# Editing a nanobody against a DUF3284 protein

The starting design is a 115-residue nanobody (VHH) that sits against a helical face of its target, a DUF3284 domain-containing protein from Atopostipes. All structures and binding effects here are predictions rather than measurements, and may be mistaken.

Target sequence, possibly a single domain: MEVVKKLNVPINYLFDVFEQSIQSDILAQTGKKLTEDEFTNFEYVKEFSKNNKATIHIEKYVRGQVYAYSTHTDKNTISVKYEVRSVDEQTSELRYSENIVSNGYLQKINDAFVGFIWGLLKKKRFKEMLNQIEQEYTG

Starting design: QVQLQESGGGLVQPGGSLRLSCAASGSVAGILVVGWYRQPPGKQREWVATIFDDGDPIYADSVKGRFAISRDNAKNTVYLQMNDLKPEDTAVYYCNAMTDDGDSWGQGTQVTVSS

In silico complex, binder last:
């Protein structure tokens, strides 16, 4: 899945949102407080609910350019990449890329169209999230 | 878990109309997407239409303009209005509901379009 979207926010605002999200998650899951220069290659276990855990590996974090991570569970591996560029002082362009390597469960339920619809739902919800981030920017 | 029951199938002449129903029970609050699929005689199952949790519908090209998917949240039911039916619309029609934990299928309802 890939989404390209222009956001009416400065590029540093986007990375402030990324940094806060990453720091909050790592603190909640591990008790560690990291700085941005410690993010790349950091790996931690995240518990989404009881008995629903994933290993998260931060592949690359470069403020103003890229944030990439992978999530590993027993059922799949999900690689995510945000590539961002400044269009002007108040406008950024974000390219979201997602790749899923399944261990066979959902994709083996016999329907490529069910999986395709699942992808469309995720794209739709991701665009809604980006709109909310943009709306929360106050300048 | 979600349980689905289709109804409203039957025998109809070409150009006729039917409305299918997919009634959901069980853990219905977790339903994110509902879709209609059909299996023509001797063929593989194919996608027909989908409605997302915000009410946004999408259709296969073969049914666009003739079929309409809608939902009634109070009844936990999704409908497929089928107009201008053709012999090639003859199939067993199935609904599918997706949740965060996977998907569920109904048992199917037969639609036969015959002169």
């Amino acid at each position: 899945m890939e989404v390209v979207k222009k956001l009416n926010v400065p590029i540093n605002y986007l990375f402030d949102v990324f940094e806060q999200s990453i720091q909050s998650d790592i603190l909640a899951q591990t008790g560690k407080k990291l700085t941005e220069d410690e993010f790349t290659n950091f790996e931690y276990v995240k518990e989404f609910s009881k008995n629903n855990k994933a290993t998260i590996h931060i592949e690359k974090y470069v403020r103003g350019q890229v944030y990439a991570y992978s999530t590993h569970t027993d059922k799949n591996t999900i690689s995510v990449k945000y590539e961002v560029r400044s269009v002007d002082e108040q406008t950024s362009e974000l390219r979201y890329s997602e790749n899923i390597v399944s261990n066979g469960y959902l994709q083996k339920i016999n329907d490529a169209f069910v999986g395709f619809i699942w992808g469309l739902l995720k794209k739709k919800r991701f665009k809604e999230m980006l709109n909310q981030i943009e709306q929360e920017y106050t300048g | 878990q979600v349980q689905l029951q289709e109804s409203g199938g039957g025998l109809v002449q070409p150009g006729g109309s039917l409305r299918l129903s997919c009634a959901a029970s069980g853990s219905v609050a977790g339903i994110l997407v509902v879709g209609w699929y059909r299996q023509p005689p001797g063929k593989q199952r194919e996608w027909v239409a989908t409605i997302f949790d915000d009410g946004d519908p999408i259709y296969a090209d073969s049914v666009k303009g003739r079929f309409a998917i809608s939902r009634d949240n109070a009844k936990n039911t999704v409908y497929l209005q089928m107009n201008d039916l053709k012999p090639e619309d003859t199939a067993v029609y199935y609904c599918n509901a997706m949740t965060d934990d996977g998907d569920s299928w109904g048992q199917g309802t037969q639609v036969t379009v015959s002169s």

Numbering runs sequentially along each chain, not by an antibody scheme. The binder's Leu32, Val33, Tyr37, Trp47, Thr50, Phe52, Met98 and Trp105 cover a hydrophobic stretch of the target made of Phe113, Val114, Ile117, Trp118, Leu120 and Leu121. Further along, the binder's Asp53, Asp54 and Asp56 form salt bridges with the target's Lys124 and Arg125.

Each candidate is made from, and compared with, the best design so far, called the reference. Edits always refer to the binder.

## The CDR loops and the helical face

Candidate 1 combines p.Leu32Asn, p.Thr99Ala and p.Gly102Leu. In CDR1, Leu32 rests on the target's Trp118 and Leu121; in CDR3, Thr99 grazes Trp118 and Gly102 has no steady partner. What does this combination do?

Result: Predicted affinity falls, and the binder has no reliable placement. A small polar asparagine may cover the hydrophobic pair poorly, but the edits cannot be separated.

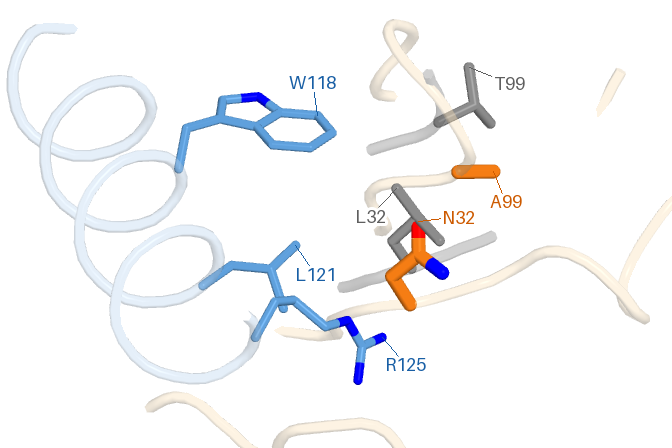
Edits p.Leu32Asn and p.Thr99Ala near the target's Trp118, Leu121 and Arg125, with old side chains gray, new ones orange and target residues blue. The close-ups each come from a single predicted structure, whose polar contacts are dashed; only those that persist from model to model count as bonds in the text.

Candidate 2 carries p.Asp54Leu in CDR2. Asp54 pairs with the target's Lys124 but also lies near Glu128, a like charge. How does an uncharged side chain fare?

Result: The calculation disfavors it and leaves the pose uncertain. The salt bridge is probably worth more than relief from the repulsion.

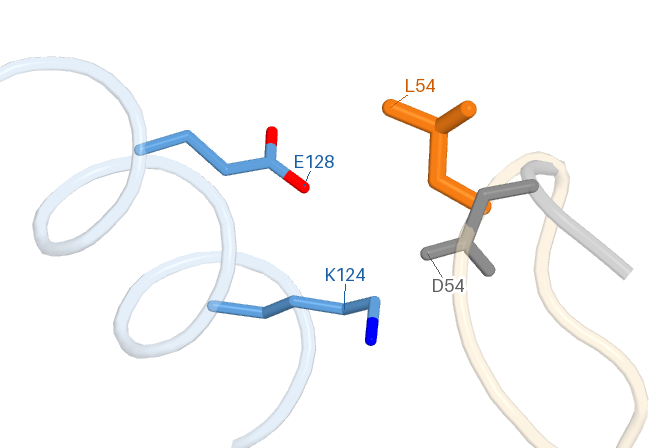
Edit p.Asp54Leu laid onto the earlier pose, with the target's Lys124 and Glu128.

Candidate 3 pairs p.Met98Leu with p.Thr99Met. Met98 lies across the target's Val114, Ile117 and Trp118, while Thr99 only brushes Trp118. Does rearranging this part of CDR3 matter?

Result: Predicted affinity is about level, so the reference stays. Leu98 meets the target's Ile109 and Trp118, Met99 makes a backbone hydrogen bond to its Tyr105, and the binder's Asn96 and Asp103 settle against Val114. The new contacts seem to offset the lost ones.

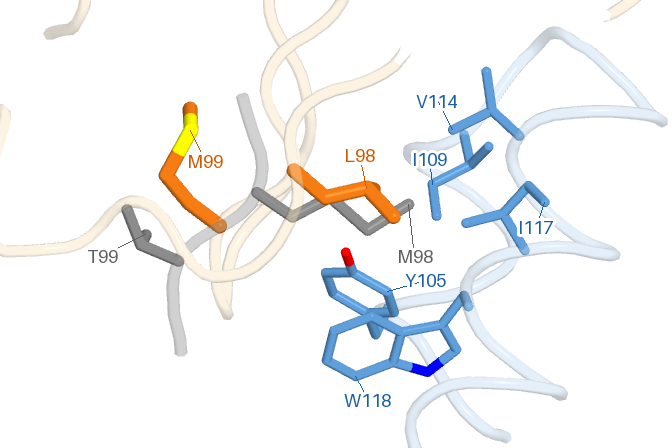
Edits p.Met98Leu and p.Thr99Met with the target's Tyr105, Ile109, Val114, Ile117 and Trp118.

## CDR2 and the base of CDR3

Candidate 4 introduces p.Phe52Val. The Phe52 ring lies against the target's Leu120, Leu121 and Lys124. What happens with a smaller hydrophobic residue?

Result: The candidate underperforms in silico, with no dependable pose. Valine is probably too short to span the surface the ring covers.

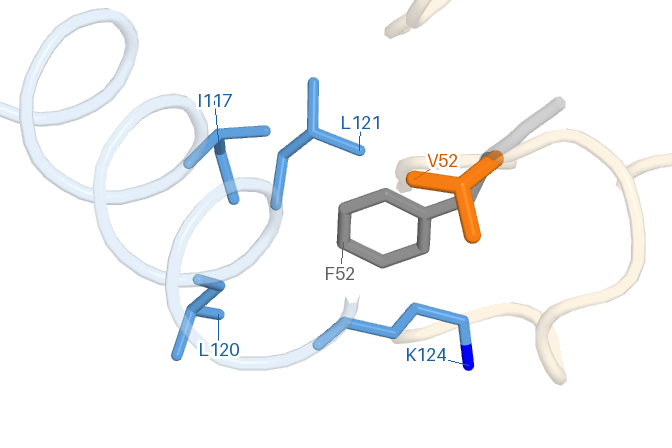
Edit p.Phe52Val laid onto the earlier pose, with the target's Ile117, Leu120, Leu121 and Lys124.

Candidate 5 brings together p.Thr50Met, p.Asp54Ile and p.Ile58Glu. Thr50 touches the target's Ile117, Asp54 pairs with Lys124, and Ile58 skims Ile117 and Leu120. How does this reworked CDR2 compare?

Result: The predicted effect is negative, and the placement is unresolved. Losing Asp54 could be enough, as in candidate 2, though added bulk at 50 or a charge beside hydrophobic residues may contribute.

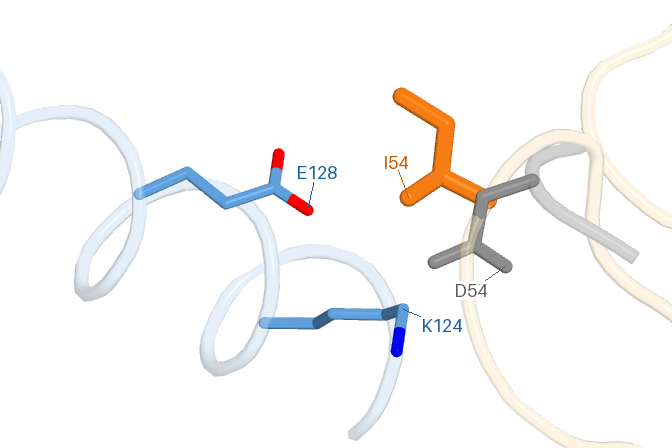
Edit p.Asp54Ile laid onto the earlier pose, with the target's Lys124 and Glu128.

Candidate 6 makes the single edit p.Phe52Leu, at the ring that covers the target's Leu120, Leu121 and Lys124. How does leucine, larger than valine, do here?

Result: Predicted affinity falls, again without a trustworthy pose. Both aliphatic replacements fall short, suggesting that the breadth or flatness of the ring matters beyond hydrophobicity.

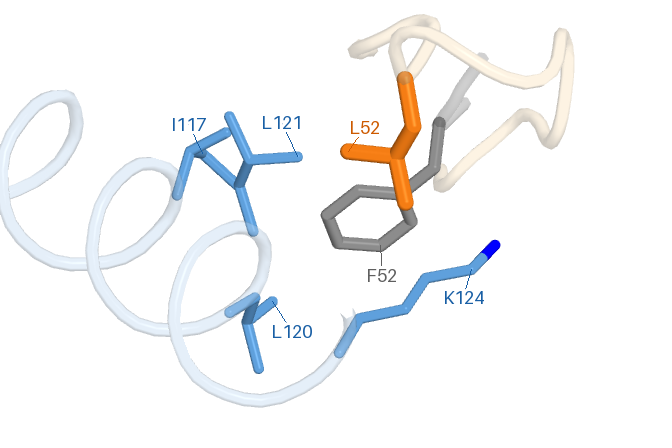
Edit p.Phe52Leu with the target's Ile117, Leu120, Leu121 and Lys124.

Candidate 7 joins p.Asp56Tyr and p.Ile58Met. Asp56 bridges to the target's Lys124, and Ile58 lightly touches Ile117 and Leu120. What comes of an aromatic ring and a flexible chain here?

Result: The pair is disfavored by the calculation, which cannot place the binder with confidence. Tyrosine cannot form the salt bridge, a plausible cause, although neither edit is tested alone.

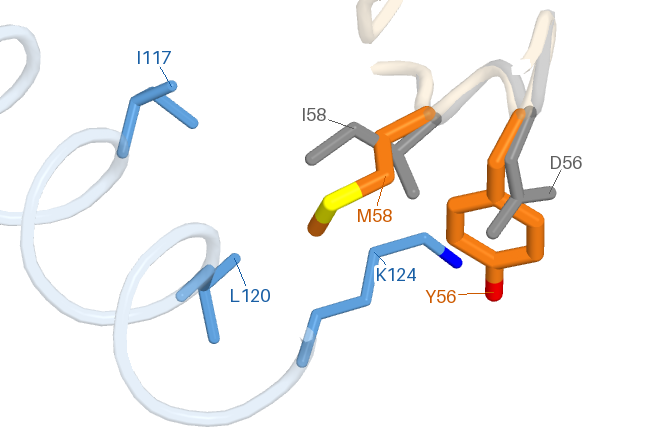
Edits p.Asp56Tyr and p.Ile58Met laid onto the earlier pose, with the target's Ile117, Leu120 and Lys124.

Candidate 8 has p.Phe52Pro, p.Asp54Gly and p.Asp100Gln. Phe52 covers the target's Leu120, Leu121 and Lys124, Asp54 pairs with that lysine, and Asp100 grazes Trp118. Where does this set land?

Result: It underperforms in silico, and no clear pose emerges. Both the ring and a salt bridge are gone, and proline and glycine may also reshape CDR2. The part played by Gln100 is unknown.

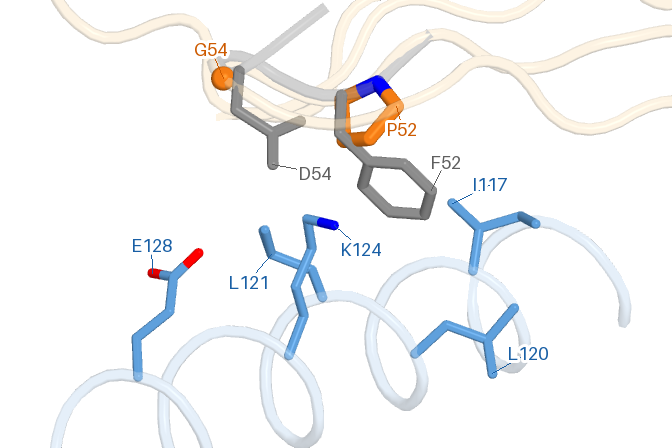
Edits p.Phe52Pro and p.Asp54Gly laid onto the earlier pose, with the target's Ile117, Leu120, Leu121, Lys124 and Glu128.

Candidate 9 consists of p.Asp53Glu, p.Asp56Glu and p.Asn96Lys. The aspartates pair with the target's Arg125 and Lys124 respectively, and Asn96 just reaches Val114. What follows from longer acids and an added positive charge?

Result: The predicted effect is negative, with the pose in doubt. Glutamate keeps the charge but may misplace it; alternatively, lysine may suit the surroundings of Val114 poorly.

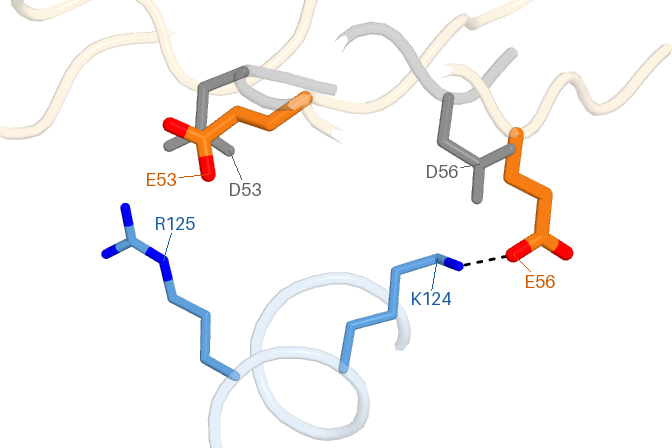
Edits p.Asp53Glu and p.Asp56Glu with the target's Lys124 and Arg125.

Candidate 10 carries only p.Asn96Arg, at the base of CDR3, where asparagine makes slight contact with the target's Val114. Does this position matter?

Result: Predicted affinity falls, and the binder lacks a reliable placement. A long, positive side chain probably fits badly beside this hydrophobic surface, which could also account for candidate 9.

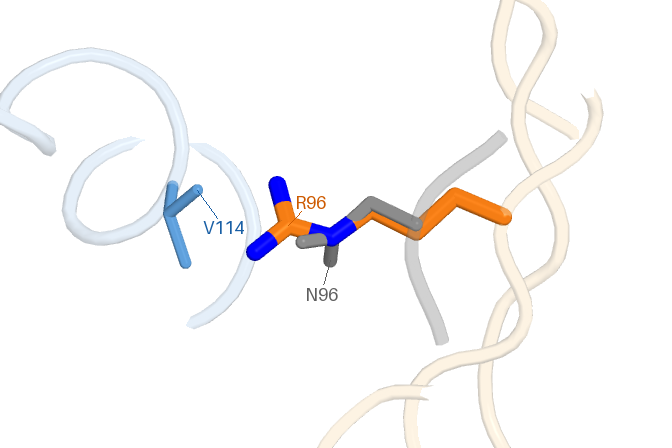
Edit p.Asn96Arg with the target's Val114.

Candidate 11 makes the edit p.Asp54Tyr, between the target's oppositely charged Lys124 and Glu128. How does a ring with a hydroxyl compare with the salt-bridging aspartate?

Result: Tyrosine is disfavored by the calculation, and the pose is uncertain. Every replacement tried at 54 removes the negative charge, so pairing with Lys124 is the likeliest common loss.

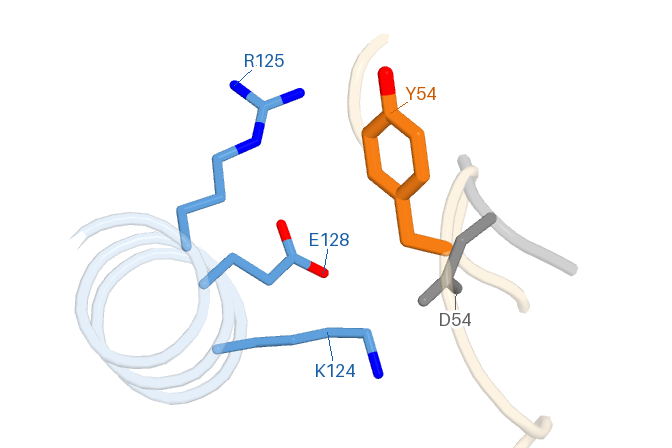
Edit p.Asp54Tyr laid onto the earlier pose, with the target's Lys124, Arg125 and Glu128.

Candidate 12 couples p.Pro57Ile with p.Met98Ile. Pro57 has no lasting target contact, whereas Met98 covers the target's Val114, Ile117 and Trp118. What do two isoleucines change?

Result: The predicted effect is roughly neutral, and the reference is kept. Ile98 retains methionine's partners, Ile57 finds none, and the binder's Asn96 and Asp103 lean on Val114. Together with candidate 3, this suggests that position 98 accepts various medium-sized hydrophobic residues.

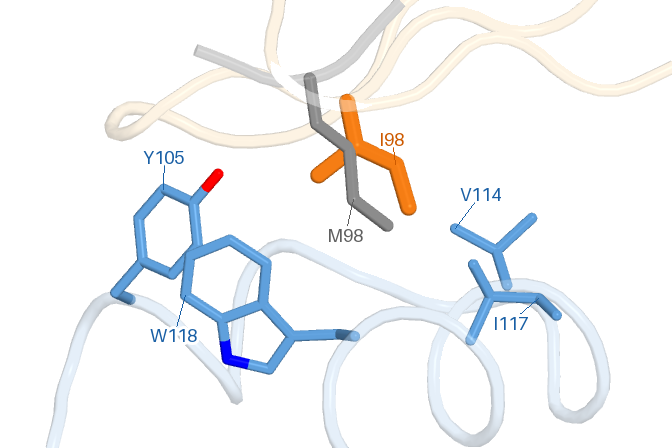
Edit p.Met98Ile with the target's Tyr105, Val114, Ile117 and Trp118.

Candidate 13 introduces p.Thr50Ser, removing a methyl group from a CDR2 residue that rests on the target's Ile117. What does so small a change do?

Result: Predicted affinity rises, and this candidate becomes the reference. Ser50 only grazes Ile117, so the contacts do not explain the gain. The smaller side chain may let its neighbours settle more comfortably.

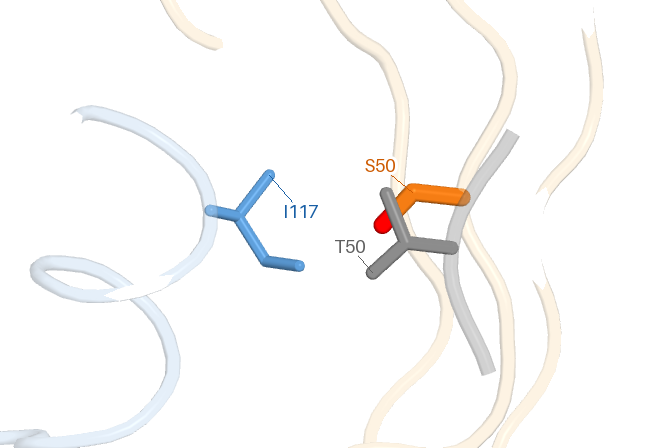
Edit p.Thr50Ser with the target's Ile117.

## The tip of CDR3

Candidate 14 adds p.Asp101Leu and p.Gly102Glu to the Ser50 design. Neither Asp101 nor Gly102 has a steady partner on the target. What happens when both change?

Result: The candidate outperforms the reference in silico by a wide margin, and both edits are carried forward. The pose shifts, and Leu101 nestles against the target's Phe48, Asn52, Ala54 and Thr73, with a backbone hydrogen bond to Asn76. Glu102 lies along the target's Lys75, and the binder's Asp100 meets Phe48.

CDR3 now reaches the target's strands and adjoining loops. This second surface probably explains the gain, though each edit's share is unknown.

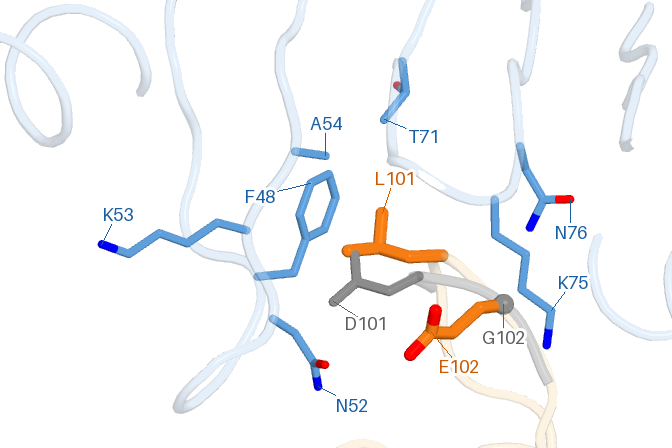
Edits p.Asp101Leu and p.Gly102Glu, with the old binder laid onto the new pose and the target's Phe48, Asn52, Lys53, Ala54, Thr71, Lys75 and Asn76.

Candidate 15 applies p.Leu101Asp and p.Asp103Val. Leu101 occupies the patch around the target's Phe48, and Asp103 hydrogen-bonds to its Gln107. What if the acidic and hydrophobic side chains trade places?

Result: Predicted affinity falls sharply, and the pose moves again. Asp101 merely brushes the target's Tyr105 and Trp118, while Val103 rests on Val114. The binder's Val33 trades Leu121 for Ile117, its Leu32 leaves Arg125, and its Asp100 leaves Phe48. Glu102 is still present, which points to Leu101 as an anchor, although the edit at 103 may share the blame.

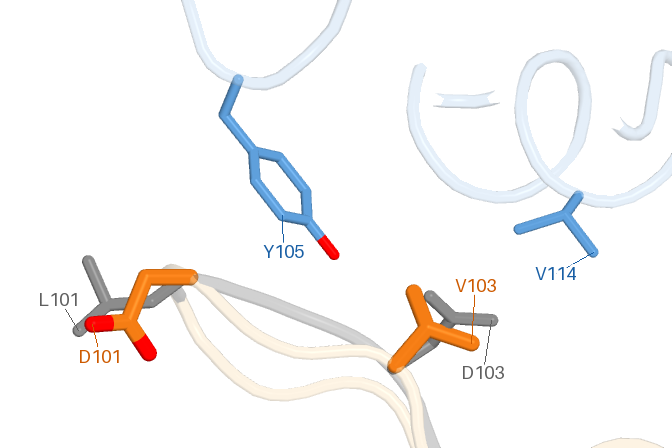
Edits p.Leu101Asp and p.Asp103Val, with the old binder laid onto the new pose and the target's Tyr105 and Val114.

## The loops around the target's Arg125

Candidate 16 combines p.Leu32Gln, p.Asp53Tyr and p.Pro57Ile. In the current reference, Leu32 lies against the target's Leu121 and Arg125, while neither Asp53 nor Pro57 holds a steady contact. How do these edits fare in this pose?

Result: The predicted effect is positive, and all three enter the reference. Gln32 keeps Leu121 and hydrogen-bonds to Arg125. Tyr53 spreads over the target's Leu121, Lys124, Arg125 and Glu128, hydrogen-bonding to the glutamate, while Ile57 has no steady partner.

Elsewhere, the binder's Asp54 and Asp56 press against Lys124, its Asp100 swaps a salt bridge with Arg125 for a backbone hydrogen bond to Lys122, and its Leu101 loses Asn52. Tyrosine suits long charged side chains, offering a ring for their carbon stems and a hydroxyl for their tips. It is a plausible contributor, but no edit is isolated.

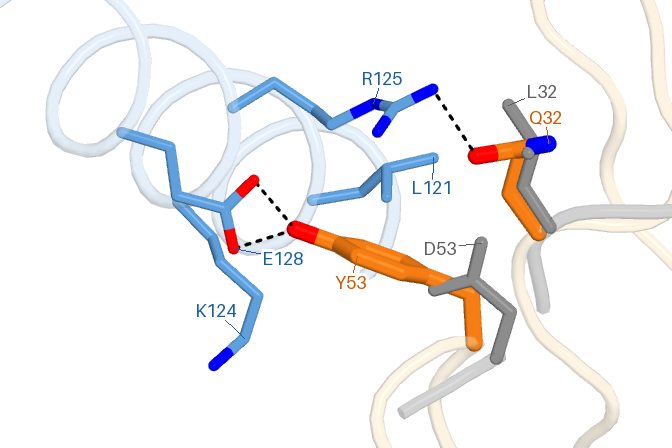
Edits p.Asp53Tyr and p.Leu32Gln with the target's Leu121, Lys124, Arg125 and Glu128.

Candidate 17 carries p.Tyr53Val, p.Ile58Tyr and p.Asp103Asn. Tyr53 covers the target's Leu121, Lys124, Arg125 and Glu128; Ile58 skims Ile117 and Leu120; Asp103 grazes Gln107, Ile109 and Val114. Does it matter where the tyrosine sits?

Result: This candidate underperforms in silico. Val53 has no steady contact, Tyr58 only brushes the target's Lys124, and Asn103 only brushes Val114. The binder's Asp100 regains its bridge to Arg125, while Asp54 lies less closely against Lys124. Losing the ring at 53 is the likeliest cause among the three edits.

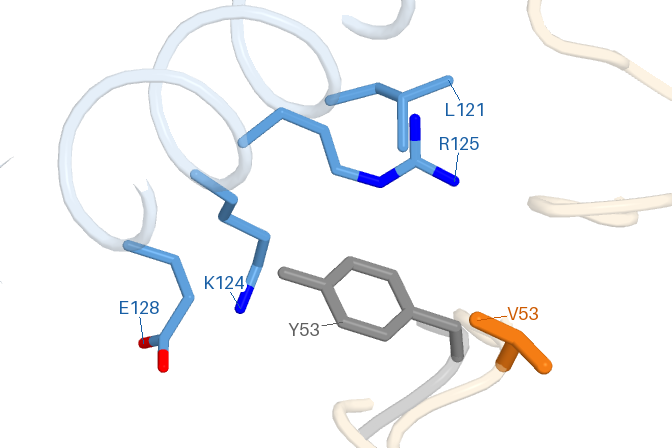
Edit p.Tyr53Val with the target's Leu121, Lys124, Arg125 and Glu128.

Candidate 18 makes the single edit p.Asp100Gln. Asp100 has a backbone hydrogen bond to the target's Lys122. Does its charge count?

Result: Predicted affinity is essentially unchanged, and the reference stands. Gln100 keeps the bond, which apparently does not need an acidic side chain.

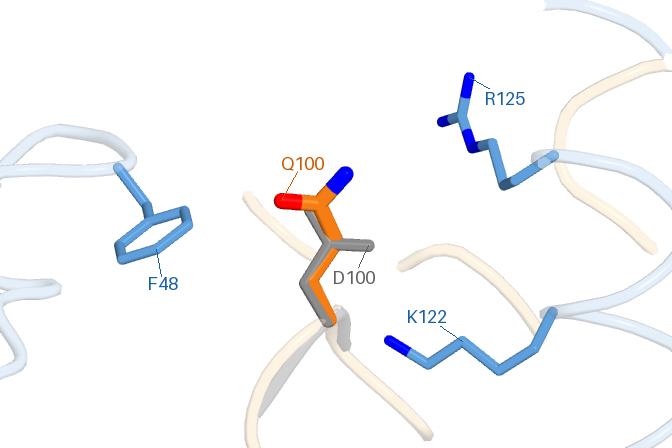
Edit p.Asp100Gln with the target's Phe48, Lys122 and Arg125.

## The whole interface

The best design is candidate 16, which carries p.Leu32Gln, p.Thr50Ser, p.Asp53Tyr, p.Pro57Ile, p.Asp101Leu and p.Gly102Glu. It far outperforms the starting design in silico, and its interface is predicted with confidence.

Final design: QVQLQESGGGLVQPGGSLRLSCAASGSVAGIQVVGWYRQPPGKQREWVASIFYDGDIIYADSVKGRFAISRDNAKNTVYLQMNDLKPEDTAVYYCNAMTDLEDSWGQGTQVTVSS

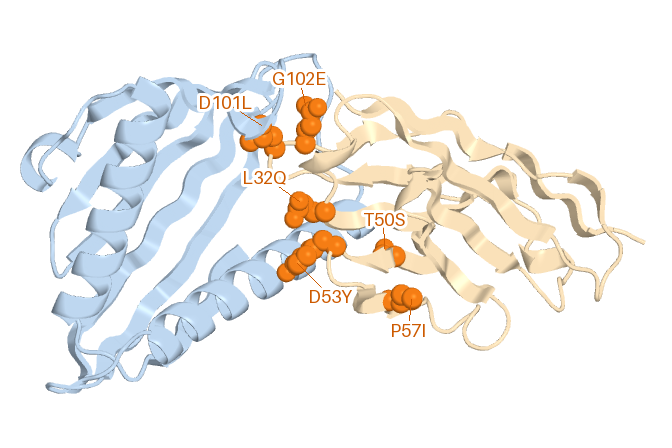
The final complex, with the target pale blue, the binder pale orange and side chains that differ from the start as orange spheres.

The predictions favor a binder that covers the target's hydrophobic helical face, from Phe113 to Leu121, and also reaches its strands. On the helical face, that means an aromatic ring at binder position 52, a medium-sized hydrophobic residue at 98 and a small serine at 50, alongside the framework's Tyr37, Trp47 and Trp105. The largest predicted gain comes with Leu101 against the target's Phe48, Ala54 and Thr73, together with Glu102, which in the final model forms a salt bridge with Lys75.

Around the target's Lys124, Arg125 and Glu128, the calculations favor aspartates at binder positions 54 and 56, tyrosine at 53 and glutamine at 32, with only Asp54 supported by single edits. Position 100 accepts aspartate or glutamine. The predictions argue against shrinking Phe52, removing the charge at 54 or putting a long positive side chain at 96. Less directly, they also disfavor valine at 53 and an acid at 101.